# Side-chain replacements in a minibinder against a putative reeler

The target was a putative reeler protein from Phlebotominae, or possibly one domain of it.

Target sequence: MFKLLFVLGLCIVQIFAENPKFNCDFNSVHGVPSQPADTLPYNLKVSGYTYNPGTTITVTIDGDTFRGFYIRAFDETTKEPLGTWNGSTSVRAMDRCFAAMQNDREDKESVELKWSSPLEGNGKVYFKALVMKDYSTYWSDLILKEN

Starting binder sequence: MLEFLFKLFMKQVDGDDFSKVEKIFKDIMNLFIDIFIDINFPDEDPEEREKLKKELKEKADLIIEQLYMKYLMQN

Structure prediction before any mutation:
């Protein structure tokens, strides 16, 4: 009892002293280089790149087994992240980062991700993705955009 | 320190409940922040106490979310 309260008190003091910023860029998280782009075993398909209010875009990842992914949508003109992702038991929507990632640690052979446009505006989007086969094997900076 | 508690808490997790685990851990930490401020700053202006609670809860939530993301990406 007292040891737990003491540790929790130290945690609160630590939180008080910090100025945390949430890092939405995972390119350097693993401390291991990403795999060469020409070795990518996955197919990443996008249903479209144009959005209006109410647009839903589907992104599919398949072709081989993977444990993780991280994907964000960006407006082609402003280069700012936008939109929302549908969450599920297997997909975590990260609204803070305008991103979707896995919500489990299991091997997957396919995932279907749904992106929803902002309530207002129109334009074109591109996607930046990362796919992780395992802890040390991942492909980052996968750009999905209209030709 | 918070990372250490987070890792201990995650050892209690059964597979498919990862999103519930994050919420539970956040709720526990937010509760202790309330208690900590109430106990240690009882004479402060109530408005300033609530502002401090809110700031600490926001900081804690950010740290926990980052730890959870790192945990999921380690697989």
């Amino acid at each position: 009892m007292f040891k737990l309260l003491f540790v929790l008190g130290l945690c609160i003091v630590q939180i008080f002293a910090e100025n945390p910023k949430f890092n939405c860029d995972f390119n350097s998280v693993h401390g291991v280089p990403s795999q060469p782009a020409d070795t990518l075993p996955y197919n990443l398909k996008v249903s479209g790149y144009t959005y209006n209010p109410g647009t839903t875009i589907t992104v599919t990842i398949d072709g081989d087994t993977f444990r993780g992914f991280y994907i964000r949508a960006f407006d082609e003109t402003t280069k700012e992240p936008l939109g929302t992702w549908n969450g599920s038991t297997s997909v975590r929507a990260m609204d803070r980062c305008f991103a979707a990632m896995q919500n489990d640690r299991e091997d997957k052979e396919s995932v279907e991700l749904k992106w929803s446009s902002p309530l207002e505006g129109n334009g074109k989007v591109y996607f930046k993705a990362l796919v992780m086969k395992d802890y040390s094997t991942y492909w980052s900076d996968l750009i999905l955009k209209e030709n | 320190m918070l990372e250490f508690l987070f890792k201990l808490f995650m050892k209690q997790v059964d597979g498919d409940d990862f999103s519930k685990v994050e919420k539970i851990f956040k709720d526990i930490m937010n509760l202790f922040i309330d208690i900590f401020i109430d106990i240690n700053f009882p004479d402060e202006d109530p408005e300033e106490r609530e502002k401090l609670k809110k700031e600490l809860k926001e900081k804690a939530d950010l740290i926990i979310e980052q730890l959870y993301m790192k945990y999921l990406m380690q697989n």

Every structure and outcome here was computed, and none rests on a binding measurement.

## Step 1: isoleucine 63 to phenylalanine, glutamate 65 to lysine, glutamine 66 to isoleucine, methionine 69 to glutamine

These replacements in the binder's third helix scored far below the starting design, which was retained. The variant could not be placed reliably on the target. Originally, Ile63 had touched target Pro20, Glu65 had formed a salt bridge with target Arg96, Gln66 had hydrogen-bonded to the target backbone, and Met69 had lain among target Phe22, Phe26, Tyr70, Met94 and Met101. Reversing a paired charge and putting an amide in a hydrophobic patch were both plausible, unseparated causes.

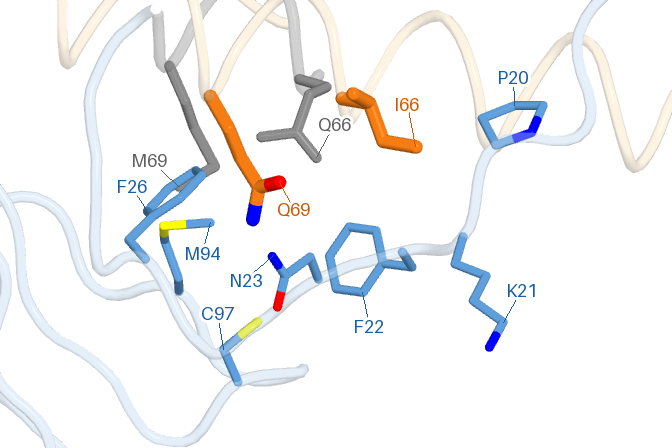
Methionine 69 to glutamine and glutamine 66 to isoleucine near target Phe22, Asn23, Phe26 and Met94, with old side chains gray, new ones orange and target residues blue. The close-ups each come from a single predicted structure, whose polar contacts are dashed; the description keeps to bonds found in a majority of the models.

## Step 2: leucine 56 to glutamine

This third-helix replacement greatly outperformed the starting design in silico, giving the best design so far. Leucine had touched target Ile15 and Phe16, whereas glutamine reached only Phe16. Elsewhere, binder Asp17 and Phe18 gained hydrogen bonds to target Asn103. A polar side chain may have suited the edge of this hydrophobic surface, but the local contacts did not explain so large a gain.

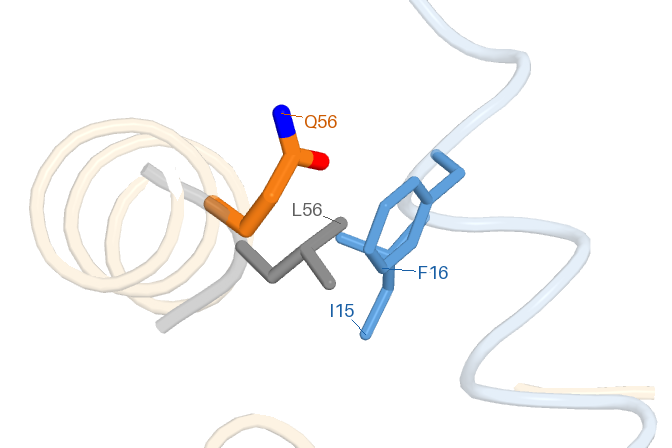
Leucine 56 to glutamine beside target Ile15 and Phe16.

## Step 3: phenylalanine 32 to alanine, glutamine 74 to serine

The modelled interface improved, and both replacements were carried forward. In the binder's second helix, Phe32 had covered target Leu5, Leu8 and Ile12; alanine kept only Ile12, while binder Met29 now reached Leu8. Near the binder's end, Gln74 had leaned on target His30, whereas serine only grazed target Arg105 and Tyr135. Neighbouring Asn75 gained hydrogen bonds to target Arg67 and Arg105. Less bulk at either site may have let nearby residues settle.

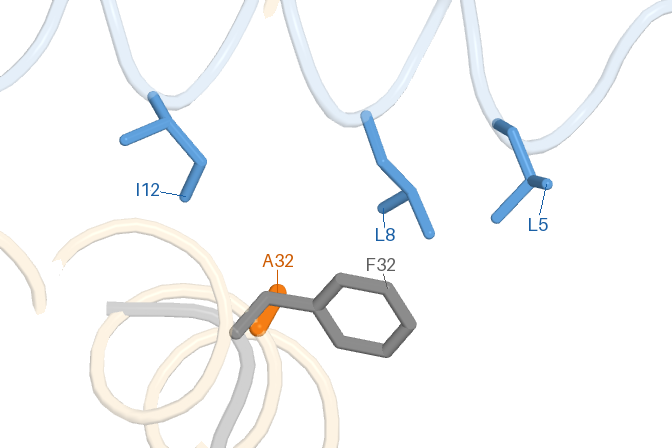
Phenylalanine 32 to alanine facing target Leu5, Leu8 and Ile12.

## Step 4: asparagine 75 to glutamine

Lengthening the binder's last side chain scored level with the best design so far and was not adopted. Glutamine still rested against target Arg105 but lacked asparagine's hydrogen bonds to Arg67 and the Arg105 backbone. Those bonds, at a probably mobile chain end, appeared dispensable.

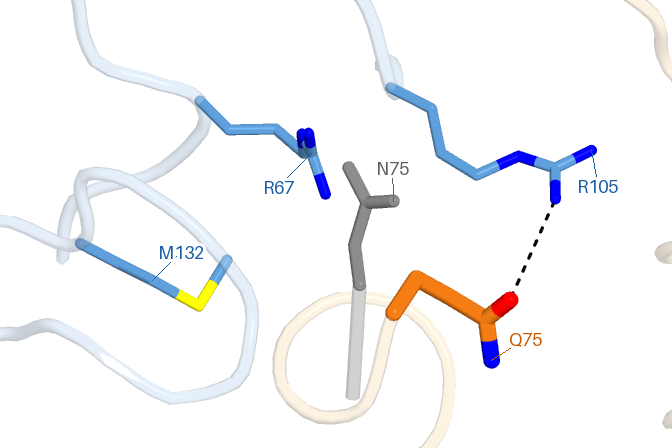
Asparagine 75 to glutamine near target Arg67, Arg105 and Met132.

## Step 5: methionine 69 to phenylalanine

This replacement underperformed in silico and was dropped. The ring kept methionine's contacts with target Phe26, Tyr70, Met94 and Met101 and added Phe22, a seemingly good chemical match. Far along the chain, however, binder Asp17 lost hold of target Thr89 and Asn103. The stiffer side chain may have shifted the binder in this setting.

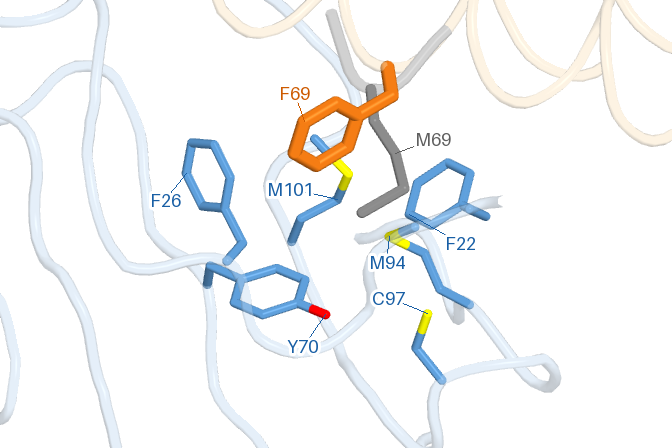
Methionine 69 to phenylalanine among target Phe22, Phe26, Tyr70, Met94 and Met101.

## Step 6: aspartate 61 to asparagine

Neutralizing this third-helix residue scored below the best design so far, which stood. Aspartate had only brushed target Arg96, and asparagine made no lasting contact. Opposite charges attract without touching, so the acid may have helped from a distance. Binder Asp17 again lost its contacts.

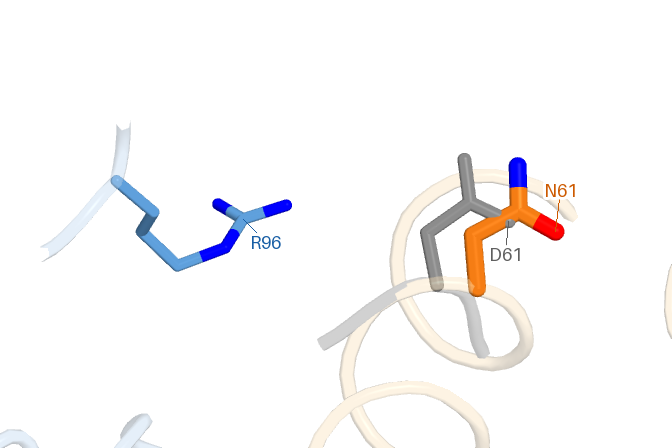
Aspartate 61 to asparagine near target Arg96.

## Step 7: glutamate 65 to glycine

The modelled interface deteriorated sharply, and the replacement was discarded. Glutamate's salt bridge with target Arg96 disappeared, leaving glycine in faint contact with target Phe22. Binder Asp61 paired with Arg96 instead, without rescuing the design. Glycine also destabilizes helices, so both the missing charge and a looser third helix could have contributed.

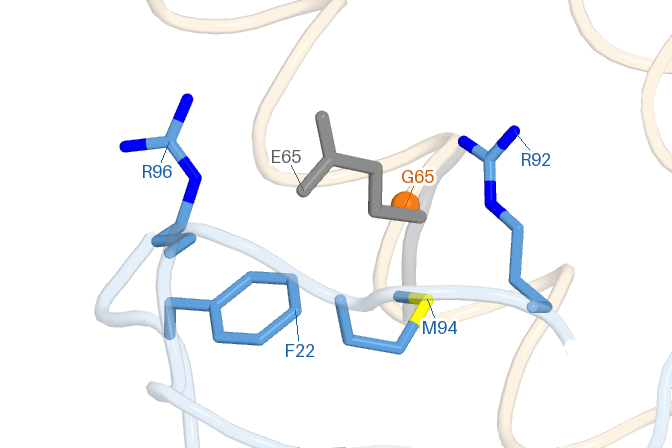
Glutamate 65 to glycine near target Phe22, Arg92 and Arg96.

## Step 8: methionine 1 to threonine, glycine 15 to threonine, serine 19 to lysine, methionine 73 to phenylalanine

Together these underperformed the best design so far in silico and were set aside. At the binder's tip, threonine gave up methionine's packing against target Val7, Leu10 and Cys11 and its backbone hydrogen bond to Gln14. In the first loop, Thr15 lost glycine's faint contacts, and nearby Lys19 lost serine's hydrogen bonds to target Asn103. In the third helix, Phe73 spread beyond methionine's partner, target Met101, to residues including Phe26 and Met132. The losses may have outweighed that broader contact.

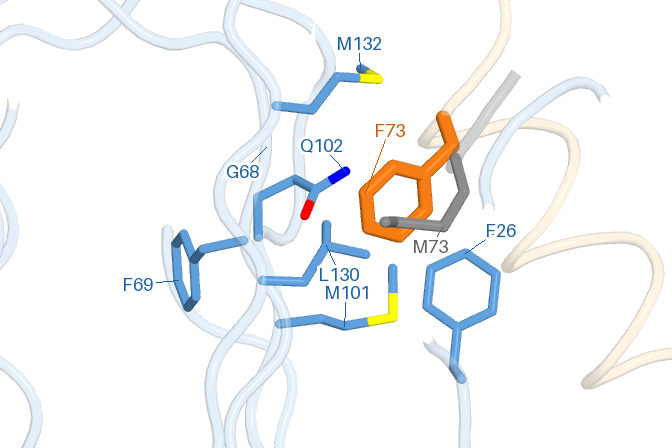
Methionine 73 to phenylalanine beside target Phe26, Met101, Gln102 and Met132.

## Step 9: glycine 15 to arginine, isoleucine 37 to methionine, leucine 52 to valine, glutamate 58 to glutamine

This set scored far below the best design so far and was abandoned. No dependable bound arrangement emerged. Binder Ile37 and Leu52, from the second and third helices, had both met target Phe16, while binder Gly15 and Glu58 had skimmed the target near Glu106 and Arg96, respectively. Disturbed packing around Phe16 or a stiffened loop might have been responsible.

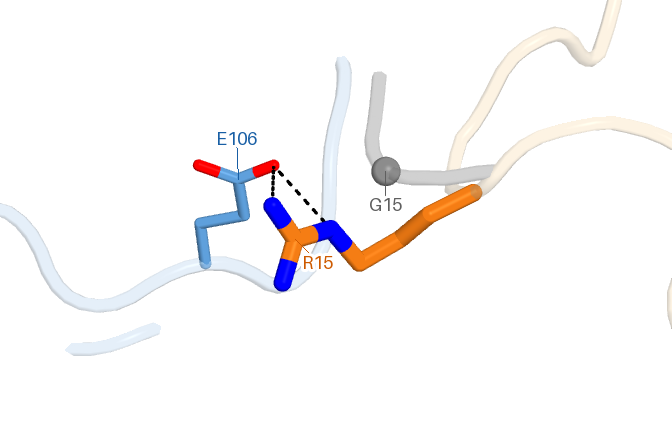
Glycine 15 to arginine near target Glu106.

## Step 10: methionine 29 to leucine, serine 74 to isoleucine

With this pair the modelled interface deteriorated, so neither was kept. In the second helix, Met29 had pressed against target Leu8, but the shorter, branched leucine only grazed Leu8 and Ile12. Ile74, like serine before it, made marginal contact, now with target Val29 and Tyr135. Methionine's reach may have mattered, although the effects were not separated.

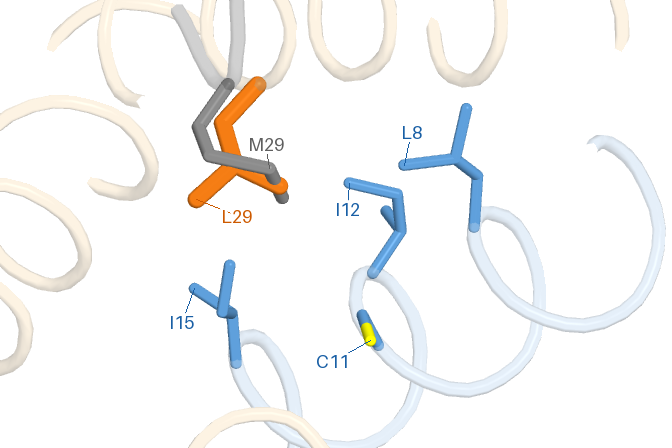
Methionine 29 to leucine facing target Leu8, Ile12 and Ile15.

## Step 11: methionine 73 to phenylalanine

Alone, this replacement scored on a par with the best design so far, and methionine stayed. The ring again extended from target Met101 to Phe26, Gly68, Gln102 and Met132, with a backbone hydrogen bond to His30. The site accepted an aromatic group without rewarding it, suggesting that the decline in step 8 involved the other replacements. Binder Asp17 lost its contacts here too, so that loss did not necessarily bring a penalty.

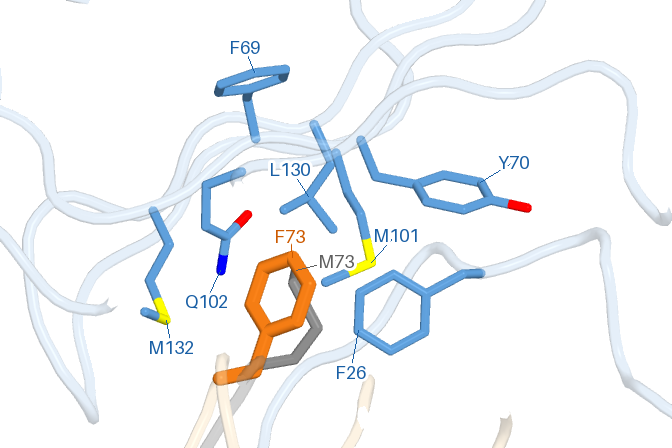
Methionine 73 to phenylalanine among target Phe26, Met101, Gln102 and Met132.

## Step 12: phenylalanine 36 to methionine, glutamine 56 to leucine, leucine 62 to tyrosine, asparagine 75 to tryptophan

The combination underperformed badly in silico and was rejected. In the second helix, Met36 kept target Ile12 but lost Phe16, which Leu56 touched just as glutamine had. Tyr62 retained leucine's target partners Pro20, Phe22 and Arg96 and added a hydrogen bond to the Phe22 backbone. Trp75 traded hydrogen bonds for broad contact extending to target Met132, Asp134 and Tyr135. Undoing the favorable replacement from step 2 was a reasonable, though unproven, cause.

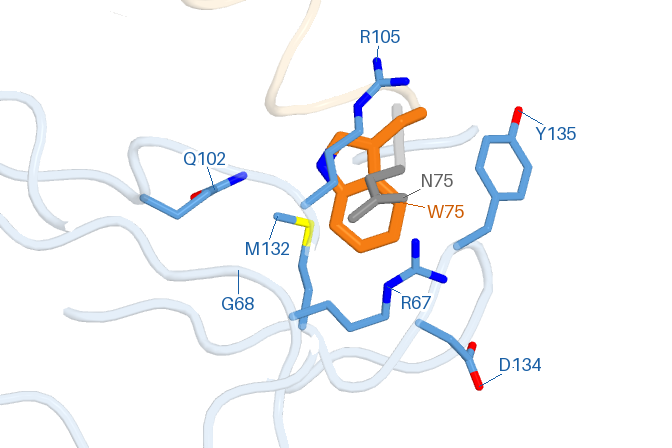
Asparagine 75 to tryptophan beside target Arg67, Arg105, Met132, Asp134 and Tyr135.

## Step 13: tyrosine 68 to methionine, asparagine 75 to glutamine

The modelled interface neither improved nor deteriorated appreciably, and the best design so far remained. In the third helix, Met68 still lay against target Arg92 but lost tyrosine's contact with Met101 and hydrogen bond to Asn103. Gln75 kept the bond to target Arg67 but lost the one to the Arg105 backbone. Since Gln75 alone had been neutral, the tyrosine hydroxyl also seemed expendable.

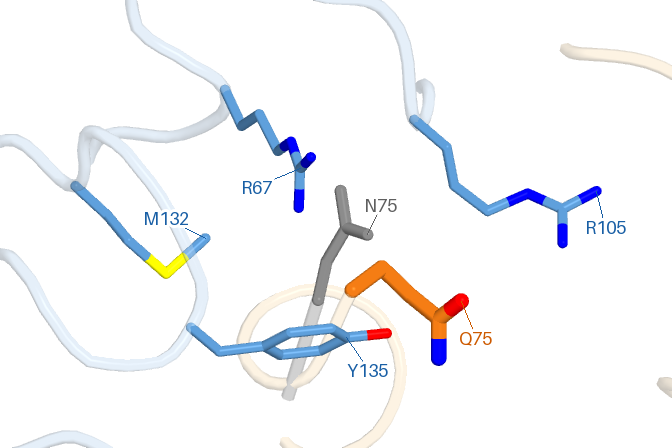
Asparagine 75 to glutamine near target Arg67, Arg105 and Tyr135.

## Step 14: phenylalanine 36 to leucine, glutamate 58 to histidine

These replacements scored below the best design so far and went no further. Leu36, like methionine in step 12, reached target Ile12 but missed Phe16, hinting that the ring was needed to span both. His58 brushed target Arg96 as glutamate had, but without a complementary charge. Either loss could have mattered.

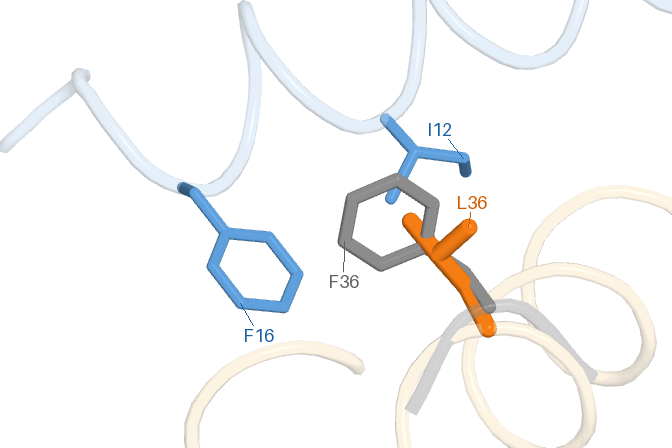
Phenylalanine 36 to leucine beside target Ile12 and Phe16.

## Step 15: leucine 5 to phenylalanine, leucine 62 to isoleucine, isoleucine 63 to methionine, methionine 69 to phenylalanine

This set outperformed the best design so far in silico and took its place. In the first helix, Phe5 sat firmly against target Leu4, Val7, Leu8 and Cys11, a surface leucine had only skimmed. Ile62 added target Lys21 to leucine's contacts, and Met63 reached beyond target Glu18 and Pro20 to Gln14 and Ile15. Phe69 occupied the same patch as methionine. Because it had been unfavorable alone, the gain probably came from the other replacements or from their fit together.

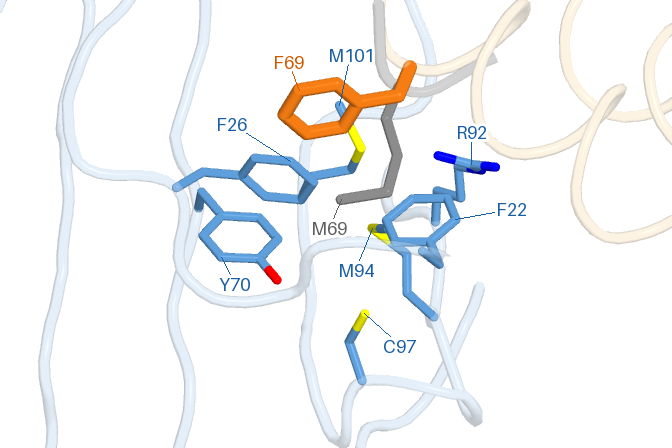
Methionine 69 to phenylalanine among target Phe26, Tyr70, Met94 and Met101.

## Step 16: leucine 2 to valine, phenylalanine 18 to tyrosine, phenylalanine 41 to glutamate, leucine 72 to phenylalanine

The modelled interface deteriorated severely, and none was retained. Val2 kept its contacts with target Cys11 and Gln14 and added Ile15, while Tyr18 lost a faint contact with target Asn103. Phe72 kept target Met101 and Asp104 but exchanged Asn103 for Arg105. In the binder's second loop, Glu41 left target Phe16, and binder Leu52 lost that contact too. Putting a charge in this hydrophobic cluster was a likely contributor.

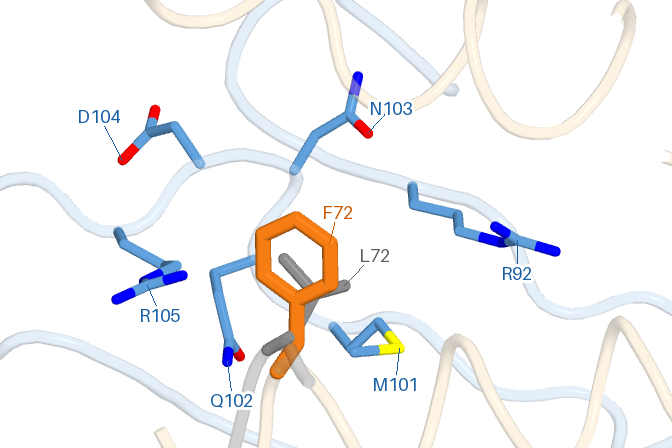
Leucine 72 to phenylalanine beside target Met101, Asn103, Asp104 and Arg105.

## Step 17: phenylalanine 5 to methionine, phenylalanine 18 to tryptophan, phenylalanine 69 to isoleucine, methionine 73 to leucine

This variant scored far below the best design so far, which was kept. Met5 lost target Leu4 and Leu8, and Trp18 moved from target Asn103 to Arg105. Ile69 gave up target Tyr70 for Phe22, while Leu73 gave up target Met132 for Phe26. All the new side chains were hydrophobic, suggesting that shape and reach mattered as well.

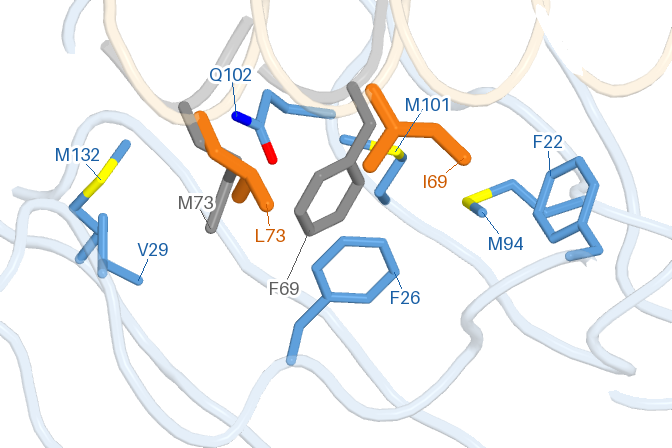
Methionine 73 to leucine and phenylalanine 69 to isoleucine near target Phe22, Phe26, Met94 and Met101.

## Step 18: methionine 29 to leucine, lysine 59 to proline, glutamine 66 to arginine, tyrosine 68 to leucine

These replacements underperformed in silico and were not carried forward. Lys59 had hydrogen-bonded to the backbone of target Ile15, Phe16 and Glu18, probably capping the end of that helix. Proline kept only a contact with target Pro20 and may have strained the binder's third helix. Leu29 shifted from target Leu8 to Ile15, and Arg66 and Leu68 lost hydrogen bonds to target Lys21 and Asn103, respectively. No single cause was isolated.

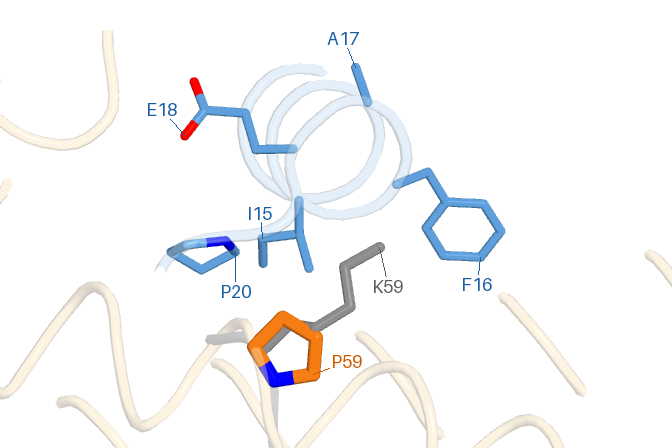
Lysine 59 to proline near target Ile15, Phe16, Glu18 and Pro20.

## The final design

The design from step 15 was the best overall, scoring far above the start with a confidently predicted interface. It carried Phe5, Ala32, Gln56, Ile62, Met63, Phe69 and Ser74.

Final binder sequence: MLEFFFKLFMKQVDGDDFSKVEKIFKDIMNLAIDIFIDINFPDEDPEEREKLKKEQKEKADIMIEQLYFKYLMSN

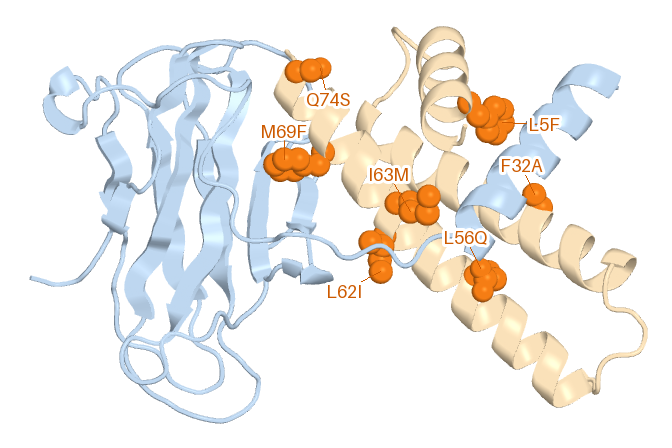
The whole final complex, with the target pale blue, the binder pale orange and side chains that differ from the start as orange spheres.

## What this target wants from a binder

Along the target helix from Leu4 to Phe16, the predictions favored hydrophobic side chains with enough reach: binder Phe5, Met29 and Met63, and a cluster of Phe36, Ile37, Phe41 and Leu52 around target Phe16. Much of that evidence came from combined replacements. Glutamine at binder position 56 was strongly favored over leucine, and small residues at 32 and 74 were favored as a pair.

The binder's third helix carried much of the remaining modelled interface. Lys59 and Gln66 donated hydrogen bonds to the target backbone, and Ile62 covered target Pro20 and Phe22. The predictions favored acids facing target Arg96, above all binder Glu65 and also Asp61. Binder position 69 suited a large hydrophobic residue against target Phe26, Tyr70, Met94 and Met101, with phenylalanine appearing in a better design only alongside other replacements. Positions 68, 73 and 75 tolerated some variation.

The predictions argued against removing those acids and, less directly, against glycine or proline in the third helix, charge near target Phe16, and bulk added merely to make more contact.